Nanobody variants against a bacterial amidohydrolase

The starting design is a 120-residue nanobody that sits on a patch of helices and an intervening loop of a bacterial amidohydrolase, touching it with all three complementarity-determining regions (CDRs). All structures here, and all verdicts on whether a substitution strengthens, weakens or maintains binding, come from computation rather than measurement.

Target sequence: MDCWVNTNLGAPEGDANYLFPGLAERWARGTTLSQLCDEMDAAGIEKAVLVSGYGTGDTLSWVKDAVNRFPERFAASHIIDPRQGMDAVRLVDSLVRNDGYRLIRMMALMTQKPYDDAIYFPIYSKCAELGVPVSVNVGFPGPRVPSKCQDPFALDEVCHFFPELKIIMAHGGEPWTDLCVKLMLKWPNLFYMTSAFAPKHIPAAIIRYLNTRGADRIMWASDYPVLTFERCMKEIAGLEIRDEETLAKFVAENARKLFFSA

Starting design: QVQLVESGGALVQPGGSLRLSCAASGRGFRKMFMRWYRQAPGKEREWVAYIISAVGLTLYEDSVKGRFTISRDDARNTVYLQMNSLKPEDTAVYYCAATRIIDGVKNDYWGQGTQVTVSS

Co-folded model of the target and the binder:
């Protein structure tokens, strides 16, 4: 299961080509639903969490169509702009209640505010009420923009204040991966997805935690098309994971529980 | 602890087929990663096949791809290697291996091996 699949992307936001050559061209080309299904099938990927609300394409209509056509295969997620105040809160409510969305995503690079800023609390509160998890991007991403606002330390306050909200650290959290592990040890409602890391480059602290006490907390994501499914599946096969049960949790069961269960 | 016992090795003619079995005793078989290796006389042990049930993958060394098939039966605690179109260069002692990481330490368990001989 892939927890982060970008679709119908349009022009890219930010510049990560120095890390991923050819990314801007792949992003601008976009993907048809038929192409996505073919690539997933070729890589043995059963399910994906699709992302709307990112880029300049018509991602909302694309994601809704995909979920309507293949409801057992796709779950919908949306990137919310918390600066829109109550309009953002009403959008979350409508996406979850009316359109069956299973994940709400926020990126502090969009706001330049740390995750314990008051701007996010209306979204946390609405998601807690709805029983929908929230993902938040953590760490220093490839785009050359100031990224201190993505320090995961702010989640210590958020996890305390919203104990029933499931919160997922996305995009790896580097260079704060040891802090991500410590926060997950402390807070039972805190999770992690490996989006934007090629599996061979997943930080050692994360692999060690996955193999010990963190087997139920960590899930795989590609950030497709940034990484191809073929590359990810080949590199996952090379990871030194504790056992078959732990690997199944990482690649499928943890995400299935969060995004495909009622 | 897991114990592994290979069986099914025999003398066969080129082009023949064999099915090797690796029976596991002890708890935790379903959790372990299972592989086949082989060691020809005077050579180092080499990997042959790997099954990763969690991602639905089977992987093969290039010289056996398309001819050999690894599978596992968790109900019988057994891993199989179906070997078709056997060649003289497939002559080796075949070993199954089970892997699990415990407390950060990689633990490999090996069977005693079973002899496969391909000759006219």
């Amino acid at each position: 299961m892939d927890c982060w699949v970008n679709t119908n992307l349009g022009a890219p936001e930010g510049d990560a080509n120095y890390l991923f050559p050819g990314l801007a061209e792949r992003w601008a080309r976009g993907t048809t639903l038929s192409q996505l299904c073919d690539e997933m099938d070729a890589a043995g990927i059963e399910k994906a969490v699709l992302v709307s609300g990112y880029g300049t394409g018509d991602t909302l209509s694309w994601v809704k169509d995909a979920v309507n056509r293949f409801p057992e295969r796709f779950a919908a997620s949306h990137i919310i702009d918390p600066r829109q105040g109550m309009d953002a809160v009403r959008l979350v409510d409508s996406l979850v209640r009316n359109d069956g969305y299973r994940l709400i995503r926020m990126m502090a690079l969009m706001t330049q505010k740390p995750y314990d800023d008051a701007i996010y609390f209306p979204i946390y509160s609405k998601c807690a009420e709805l029983g929908v998890p929230v993902s938040v991007n953590v760490g220093f991403p490839g785009p050359r923009v100031p990224s201190k606002c993505q320090d995961p330390f702010a989640l210590d306050e958020v996890c305390h204040f919203f104990p029933e909200l499931k919160i997922i650290m996305a995009h790896g959290g580097e260079p704060w991966t040891d802090l991500c592990v410590k926060l997950m040890l402390k807070w039972p409602n805190l999770f992690y997805m490996t989006s934007a890391f090629a599996p061979k480059h997943i930080p050692a602290a994360i692999i060690r935690y996955l193999n010990t006490r963190g087997a139920d907390r960590i899930m795989w994501a590609s950030d497709y098309p940034v990484l191809t499914f073929e590359r990810c599946m080949k590199e996952i096969a090379g990871l030194e994971i504790r056992d078959e049960e732990t690997l199944a949790k990482f690649v499928a069961e943890n995400a299935r529980k969060l995004f495909f269960s009622a | 602890q897991v114990q592994l016992v290979e069986s099914g090795g025999a003398l066969v003619q080129p082009g023949g087929s064999l099915r090797l079995s690796c029976a596991a005793s002890g708890r935790g078989f379903r959790k372990m990663f299972m592989r086949w290796y082989r060691q020809a006389p005077g050579k180092e042990r080499e990997w042959v096949a790997y099954i990763i049930s969690a991602v639905g993958l089977t992987l093969y060394e290039d010289s056996v791809k398309g001819r050999f098939t690894i599978s596992r039966d968790d109900a019988r605690n057994t891993v199989y290697l179906q070997m078709n179109s056997l060649k003289p260069e497939d002559t080796a002692v075949y070993y199954c291996a089970a892997t699990r990481i415990i407390d950060g330490v990689k633990n490999d368990y090996w069977g005693q091996g079973t002899q496969v001989t391909v000759s006219s």

Residues are numbered sequentially along each chain, not by an antibody scheme. The target's Glu244 forms hydrogen bonds with the binder's backbone at Lys31, Ser53 and Ala54, and a salt bridge with framework Arg72. Nearby, binder Lys31 pairs with target Glu245, and binder Phe33 lies where the target's loop runs into a helix. CDR2 covers a nonpolar helical surface, while CDR3 follows the target's largely charged loop from Glu240 to Asp243. This design is the first running best.

1. Val55Ile changes a CDR2 residue that rests against Met233 and Val251 of the target. Predicted affinity increases, and this design becomes the running best. Ile55 keeps the contact with Val251 and trades Met233 for the target's Ile236 and Ala237. The additional carbon probably lets the side chain fit this nonpolar surface more fully.

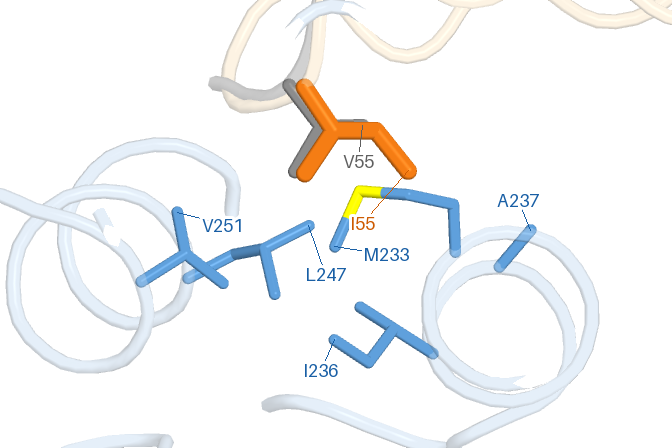
Val55Ile, with the old side chain in gray, the new one in orange, and target residues Met233, Ile236, Ala237, Leu247 and Val251 in blue. Here and below, any dashes link polar atoms that lie close in one sampled model; only those that persist from model to model count as bonds in the text.

2. Arg100Gln replaces a CDR3 arginine that forms a salt bridge with target Asp243 but also lies near the like charge of target Arg242. Predicted affinity is essentially unchanged, and Arg100 stays. The glutamine makes a hydrogen bond to Asp243. Removing the charge gives up an attraction and a repulsion together, and the two may roughly cancel.

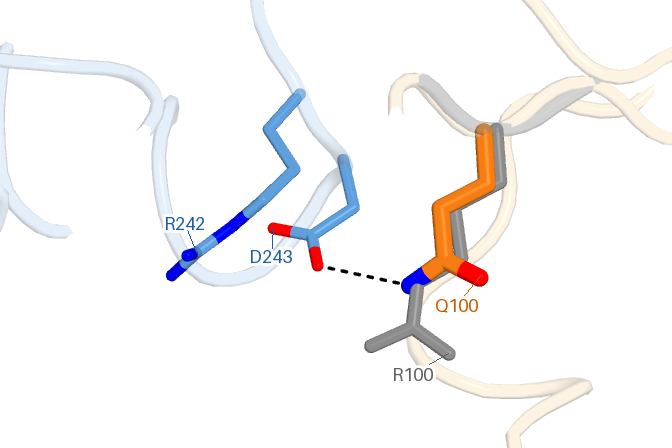
Arg100Gln beside target residues Arg242 and Asp243.

3. Ala54Gly alters a CDR2 residue that touches the target's Leu247 and Ala248 while its backbone hydrogen-bonds to Glu244. The substitution is predicted to diminish binding greatly and is not kept. The variant has no reliable modelled placement on the target, so its contacts cannot be read. Glycine lacks alanine's methyl group and is more flexible, which could both leave a gap and loosen the backbone that holds Glu244.

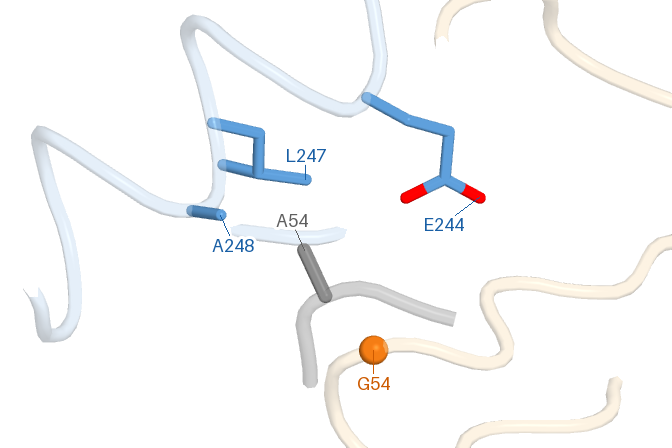
Ala54Gly laid onto the earlier design's pose, with target residues Glu244, Leu247 and Ala248.

4. Ile55Glu puts an acidic side chain where isoleucine contacts Ile236, Ala237 and Val251 of the target. Predicted affinity decreases sharply, so Ile55 remains. No dependable bound arrangement emerges. A likely reason is the cost of stripping water from a carboxylate on a nonpolar surface that offers it no compensating partner.

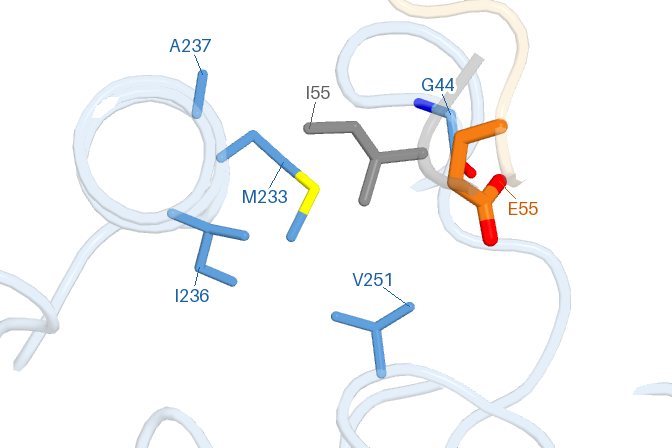
Ile55Glu laid onto the earlier design's pose, with target residues including Met233, Ile236, Ala237 and Val251.

5. Tyr50Val exchanges a CDR2 tyrosine, which only grazes target Ala237, for a small branched residue. The result is a large decrease in predicted affinity, and the running best is unchanged. The variant's position on the target is uncertain. So slight an original contact does not explain the loss, although the tyrosine might support the binder's own structure.

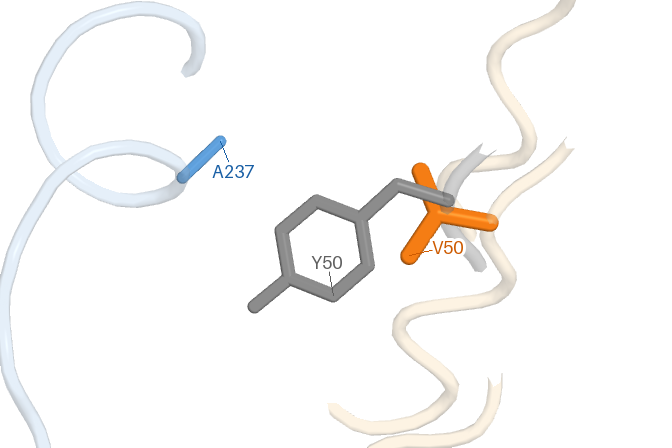
Tyr50Val near target residue Ala237.

6. Ala54Leu enlarges the side chain that meets target Leu247 and Ala248, next to the backbone hydrogen bond with Glu244. Predicted affinity decreases steeply, and alanine is retained. The modelling does not settle on a trustworthy complex. Leucine is probably too bulky for a spot where the binder's backbone comes so close to the target. Together with the glycine result, this suggests a space about the size of a methyl group.

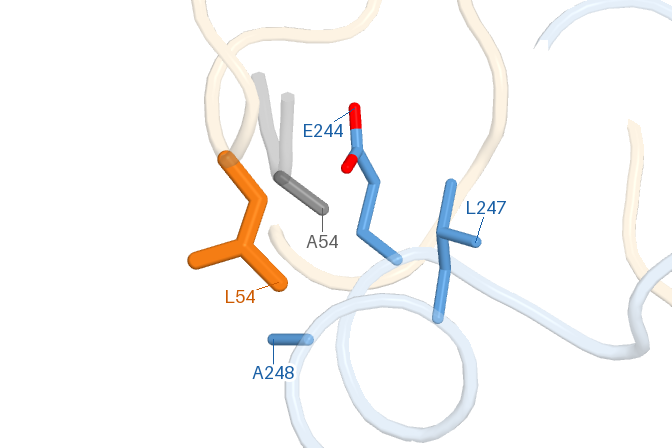
Ala54Leu laid onto the earlier design's pose, with target residues Glu244, Leu247 and Ala248.

7. Tyr50Ile places an aliphatic side chain where tyrosine lightly brushes target Ala237. This is predicted to diminish binding, and the design is set aside. Ile50 makes no persistent contact with the target. The loss is smaller than with valine, perhaps because isoleucine fills more of the space that tyrosine vacates, though the contacts do not establish this.

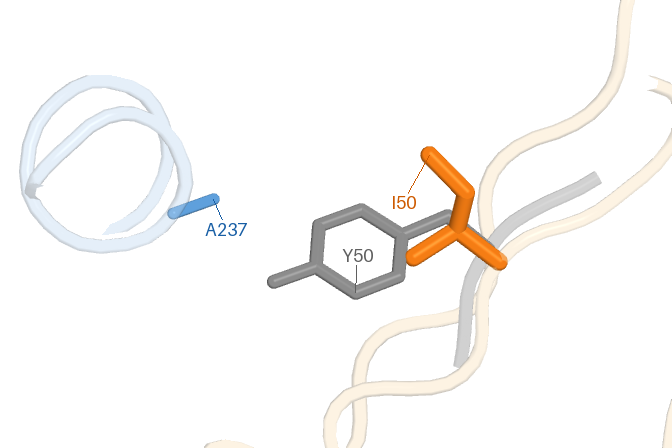
Tyr50Ile near target residue Ala237.

8. Tyr50Phe removes the hydroxyl from the same tyrosine, whose contact with target Ala237 is marginal. Predicted affinity decreases greatly, and Tyr50 stays. The variant cannot be placed on the target with any certainty. Size alone therefore cannot account for this position, since phenylalanine is closest to tyrosine yet fares worse than isoleucine. All three replacements lack the hydroxyl, which may matter in a way the target contacts do not reveal.

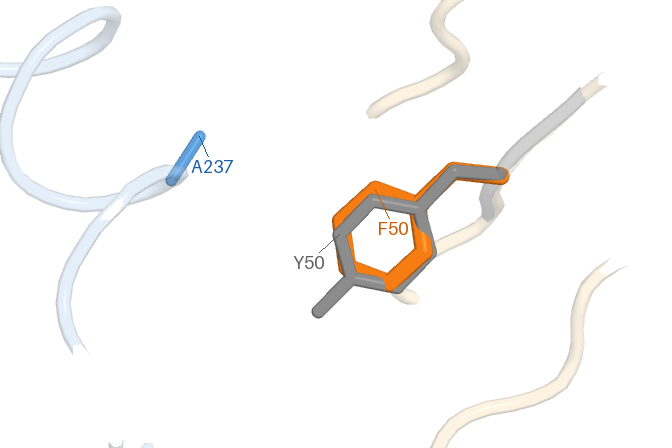
Tyr50Phe laid onto the earlier design's pose, with target residue Ala237.

9. Asp108Thr neutralizes a CDR3 residue that has no lasting contact with the target. The substitution is predicted to boost binding and joins Val55Ile in the running best. Thr108 also stays off the target, but a salt bridge appears between binder Lys106 and target Glu240. The effect seems indirect: removing a nearby negative charge may free the lysine, or threonine may shift the loop that carries it.

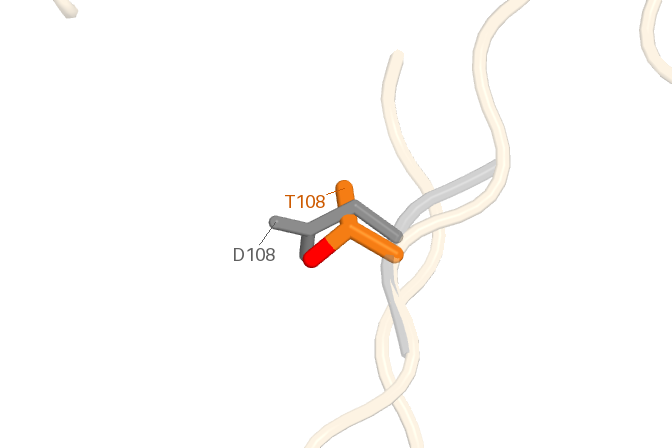
Asp108Thr, with no target residue close enough to be drawn.

10. Met32Phe introduces an aromatic ring at a CDR1 position that makes only glancing contact with target Glu244. Predicted affinity increases, and Phe32 is carried forward in the new running best. Its contact with Glu244 is just as marginal, so the interface does not explain the gain. One possibility is that the more rigid side chain steadies CDR1 between the binder's contacting residues Lys31 and Phe33.

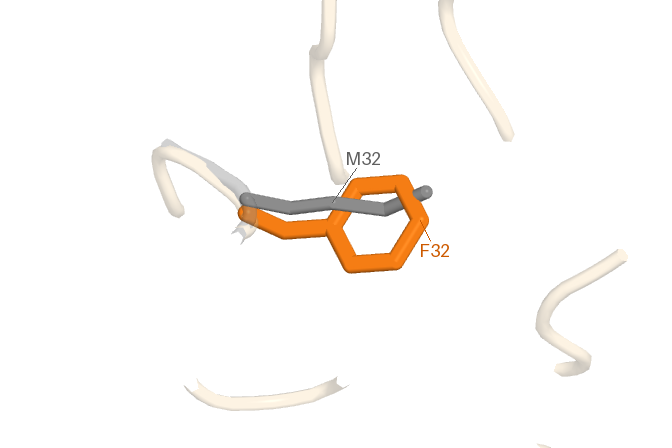
Met32Phe, with no target residue within drawing range.

11. Phe33Tyr adds a hydroxyl to the CDR1 ring that lies against the target's Ile241, Asp243, Glu244 and Leu247. Predicted affinity decreases, so the running best keeps Phe33. Tyrosine retains those contacts and hydrogen-bonds to the backbone of Ile241 and Asp243, but the salt bridge from binder Lys106 to target Glu240 disappears. The new bonds may not repay that loss and the cost of taking a hydroxyl out of water.

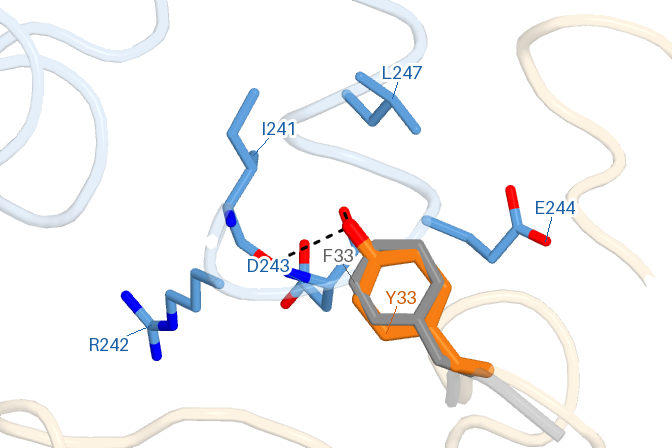
Phe33Tyr among target residues Ile241, Arg242, Asp243, Glu244 and Leu247.

12. Phe33Ile swaps that ring for a branched aliphatic group in the site formed by target Ile241, Asp243, Glu244 and Leu247. This is predicted to diminish binding severely and is not adopted. Ile33 touches the same residues. Elsewhere, binder Arg35 gains a hydrogen bond to the backbone of target Ala237, and binder Tyr50 settles against Ala237 and Leu247. However, binder Lys31 loses its contacts with target Asp243 and Glu245, including the salt bridge. The smaller side chain appears to let the nanobody shift toward Ala237 at the expense of CDR1.

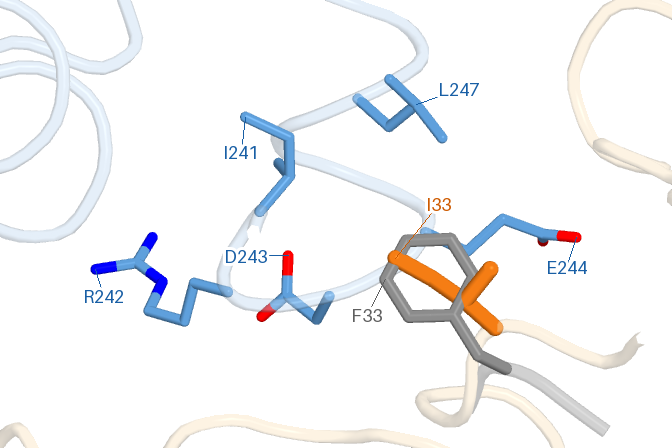
Phe33Ile among target residues Ile241, Arg242, Asp243, Glu244 and Leu247.

13. Arg30Asn shortens and neutralizes a CDR1 residue that just skims target Glu244. Predicted affinity holds about level, and the running best stands. Asn30 has the same faint contact, suggesting that the positive charge here contributes little despite the acidic surface nearby.

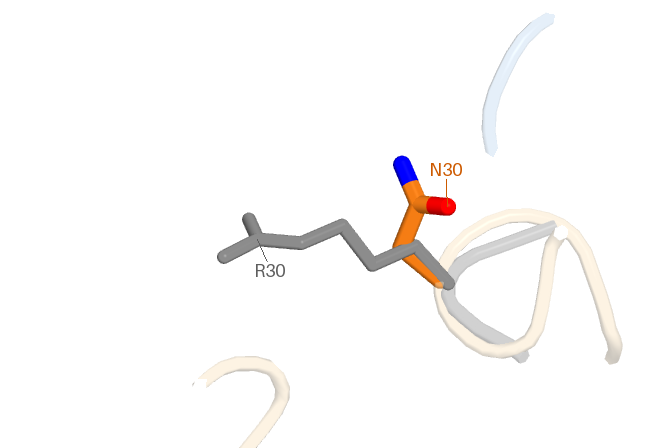
Arg30Asn, with no target residue near enough to be shown.

14. Ile52Arg brings a long, charged side chain to a CDR2 position that rests on target Ala237. A large decrease in predicted affinity follows, and Ile52 is retained. The arginine hydrogen-bonds to the target backbone at Ala237 and Leu239 and touches Leu247. Binder Ile55 and Leu57 gain contacts with target Leu247 and Ala237, respectively. Meanwhile, binder Lys31 parts from target Asp243, and binder Lys106 loses its salt bridge to target Glu240. Accommodating a bulky charge in this nonpolar area probably disturbs the interface more than the new contacts can offset.

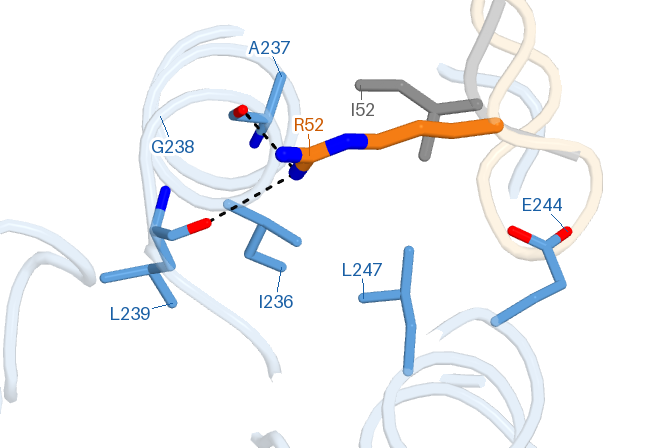
Ile52Arg with target residues Ile236, Ala237, Gly238, Leu239, Glu244 and Leu247.

15. Arg30Lys substitutes one basic residue for another at the position on the fringe of target Glu244. There is no appreciable change in predicted affinity, and Arg30 stays. Lysine likewise makes only a slight contact with Glu244. As arginine, asparagine and lysine perform alike, this side chain seems to matter little to the interface.

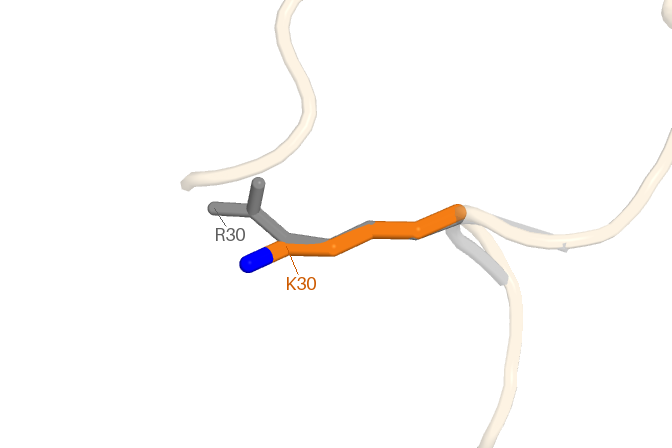
Arg30Lys, with no target residue close enough to appear.

16. Ala54Val adds two methyl groups to the alanine that sits against target Leu247 and Ala248 and bonds through its backbone to Glu244. Predicted affinity decreases sharply, leaving the running best as it is. Val54 keeps the backbone hydrogen bond and the Ala248 contact but loses Leu247. Binder Ser53 gains a hydrogen bond to Glu244, while binder Ile55 loses contact with target Ile236. The branched side chain probably props CDR2 away from the nonpolar surface, consistent with the narrow size preference suggested by glycine and leucine.

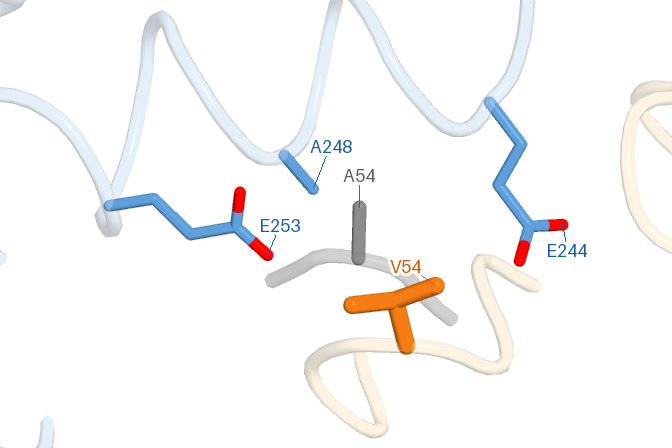
Ala54Val, with the old binder laid onto the new pose and target residues Glu244, Ala248 and Glu253 drawn.

The best design overall is Met32Phe+Val55Ile+Asp108Thr. Its predicted affinity is far higher than that of the starting design, and its interface is modelled with confidence.

Final design: QVQLVESGGALVQPGGSLRLSCAASGRGFRKFFMRWYRQAPGKEREWVAYIISAIGLTLYEDSVKGRFTISRDDARNTVYLQMNSLKPEDTAVYYCAATRIIDGVKNTYWGQGTQVTVSS

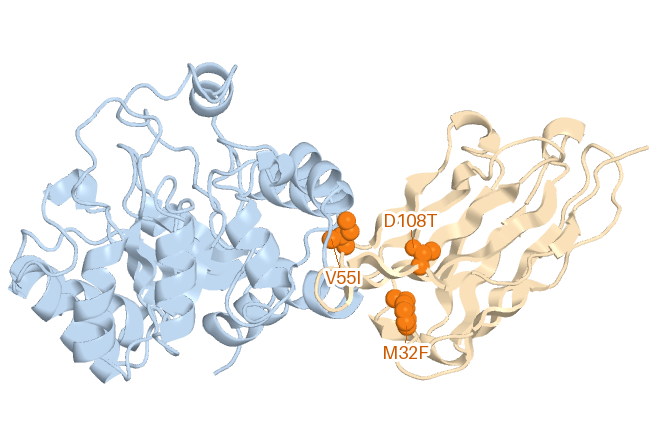
The final complex, with the target in pale blue, the binder in pale orange, and the side chains that differ from the start as orange spheres.

On this target, the predictions favor closely fitted nonpolar side chains on the helical surface and complementary charges beside it. In the binder's CDR2, that means isoleucine at positions 52 and 55, covering target Ile236, Ala237 and Val251, and alanine at position 54, against target Leu247 and Ala248. In CDR1, phenylalanine is preferred at position 33. Target Glu244 is held by the binder's backbone and Arg72, while binder Lys31 and Lys106 pair with target Glu245 and Glu240, and binder Ile101 lies along target Glu240 and Arg242. Binder position 100 accepts arginine or glutamine opposite target Asp243, and position 30 tolerates each polar residue tried. The binder's Tyr50, Phe32 and Thr108 are favored despite little or no direct contact.

The predictions disfavor a charge in the nonpolar patch, as with Arg52 or Glu55 in the binder, a residue larger or smaller than alanine at position 54, and the replacement of Phe33 or Tyr50. They also weigh against gaining hydrogen bonds at the price of existing salt bridges or nonpolar contacts.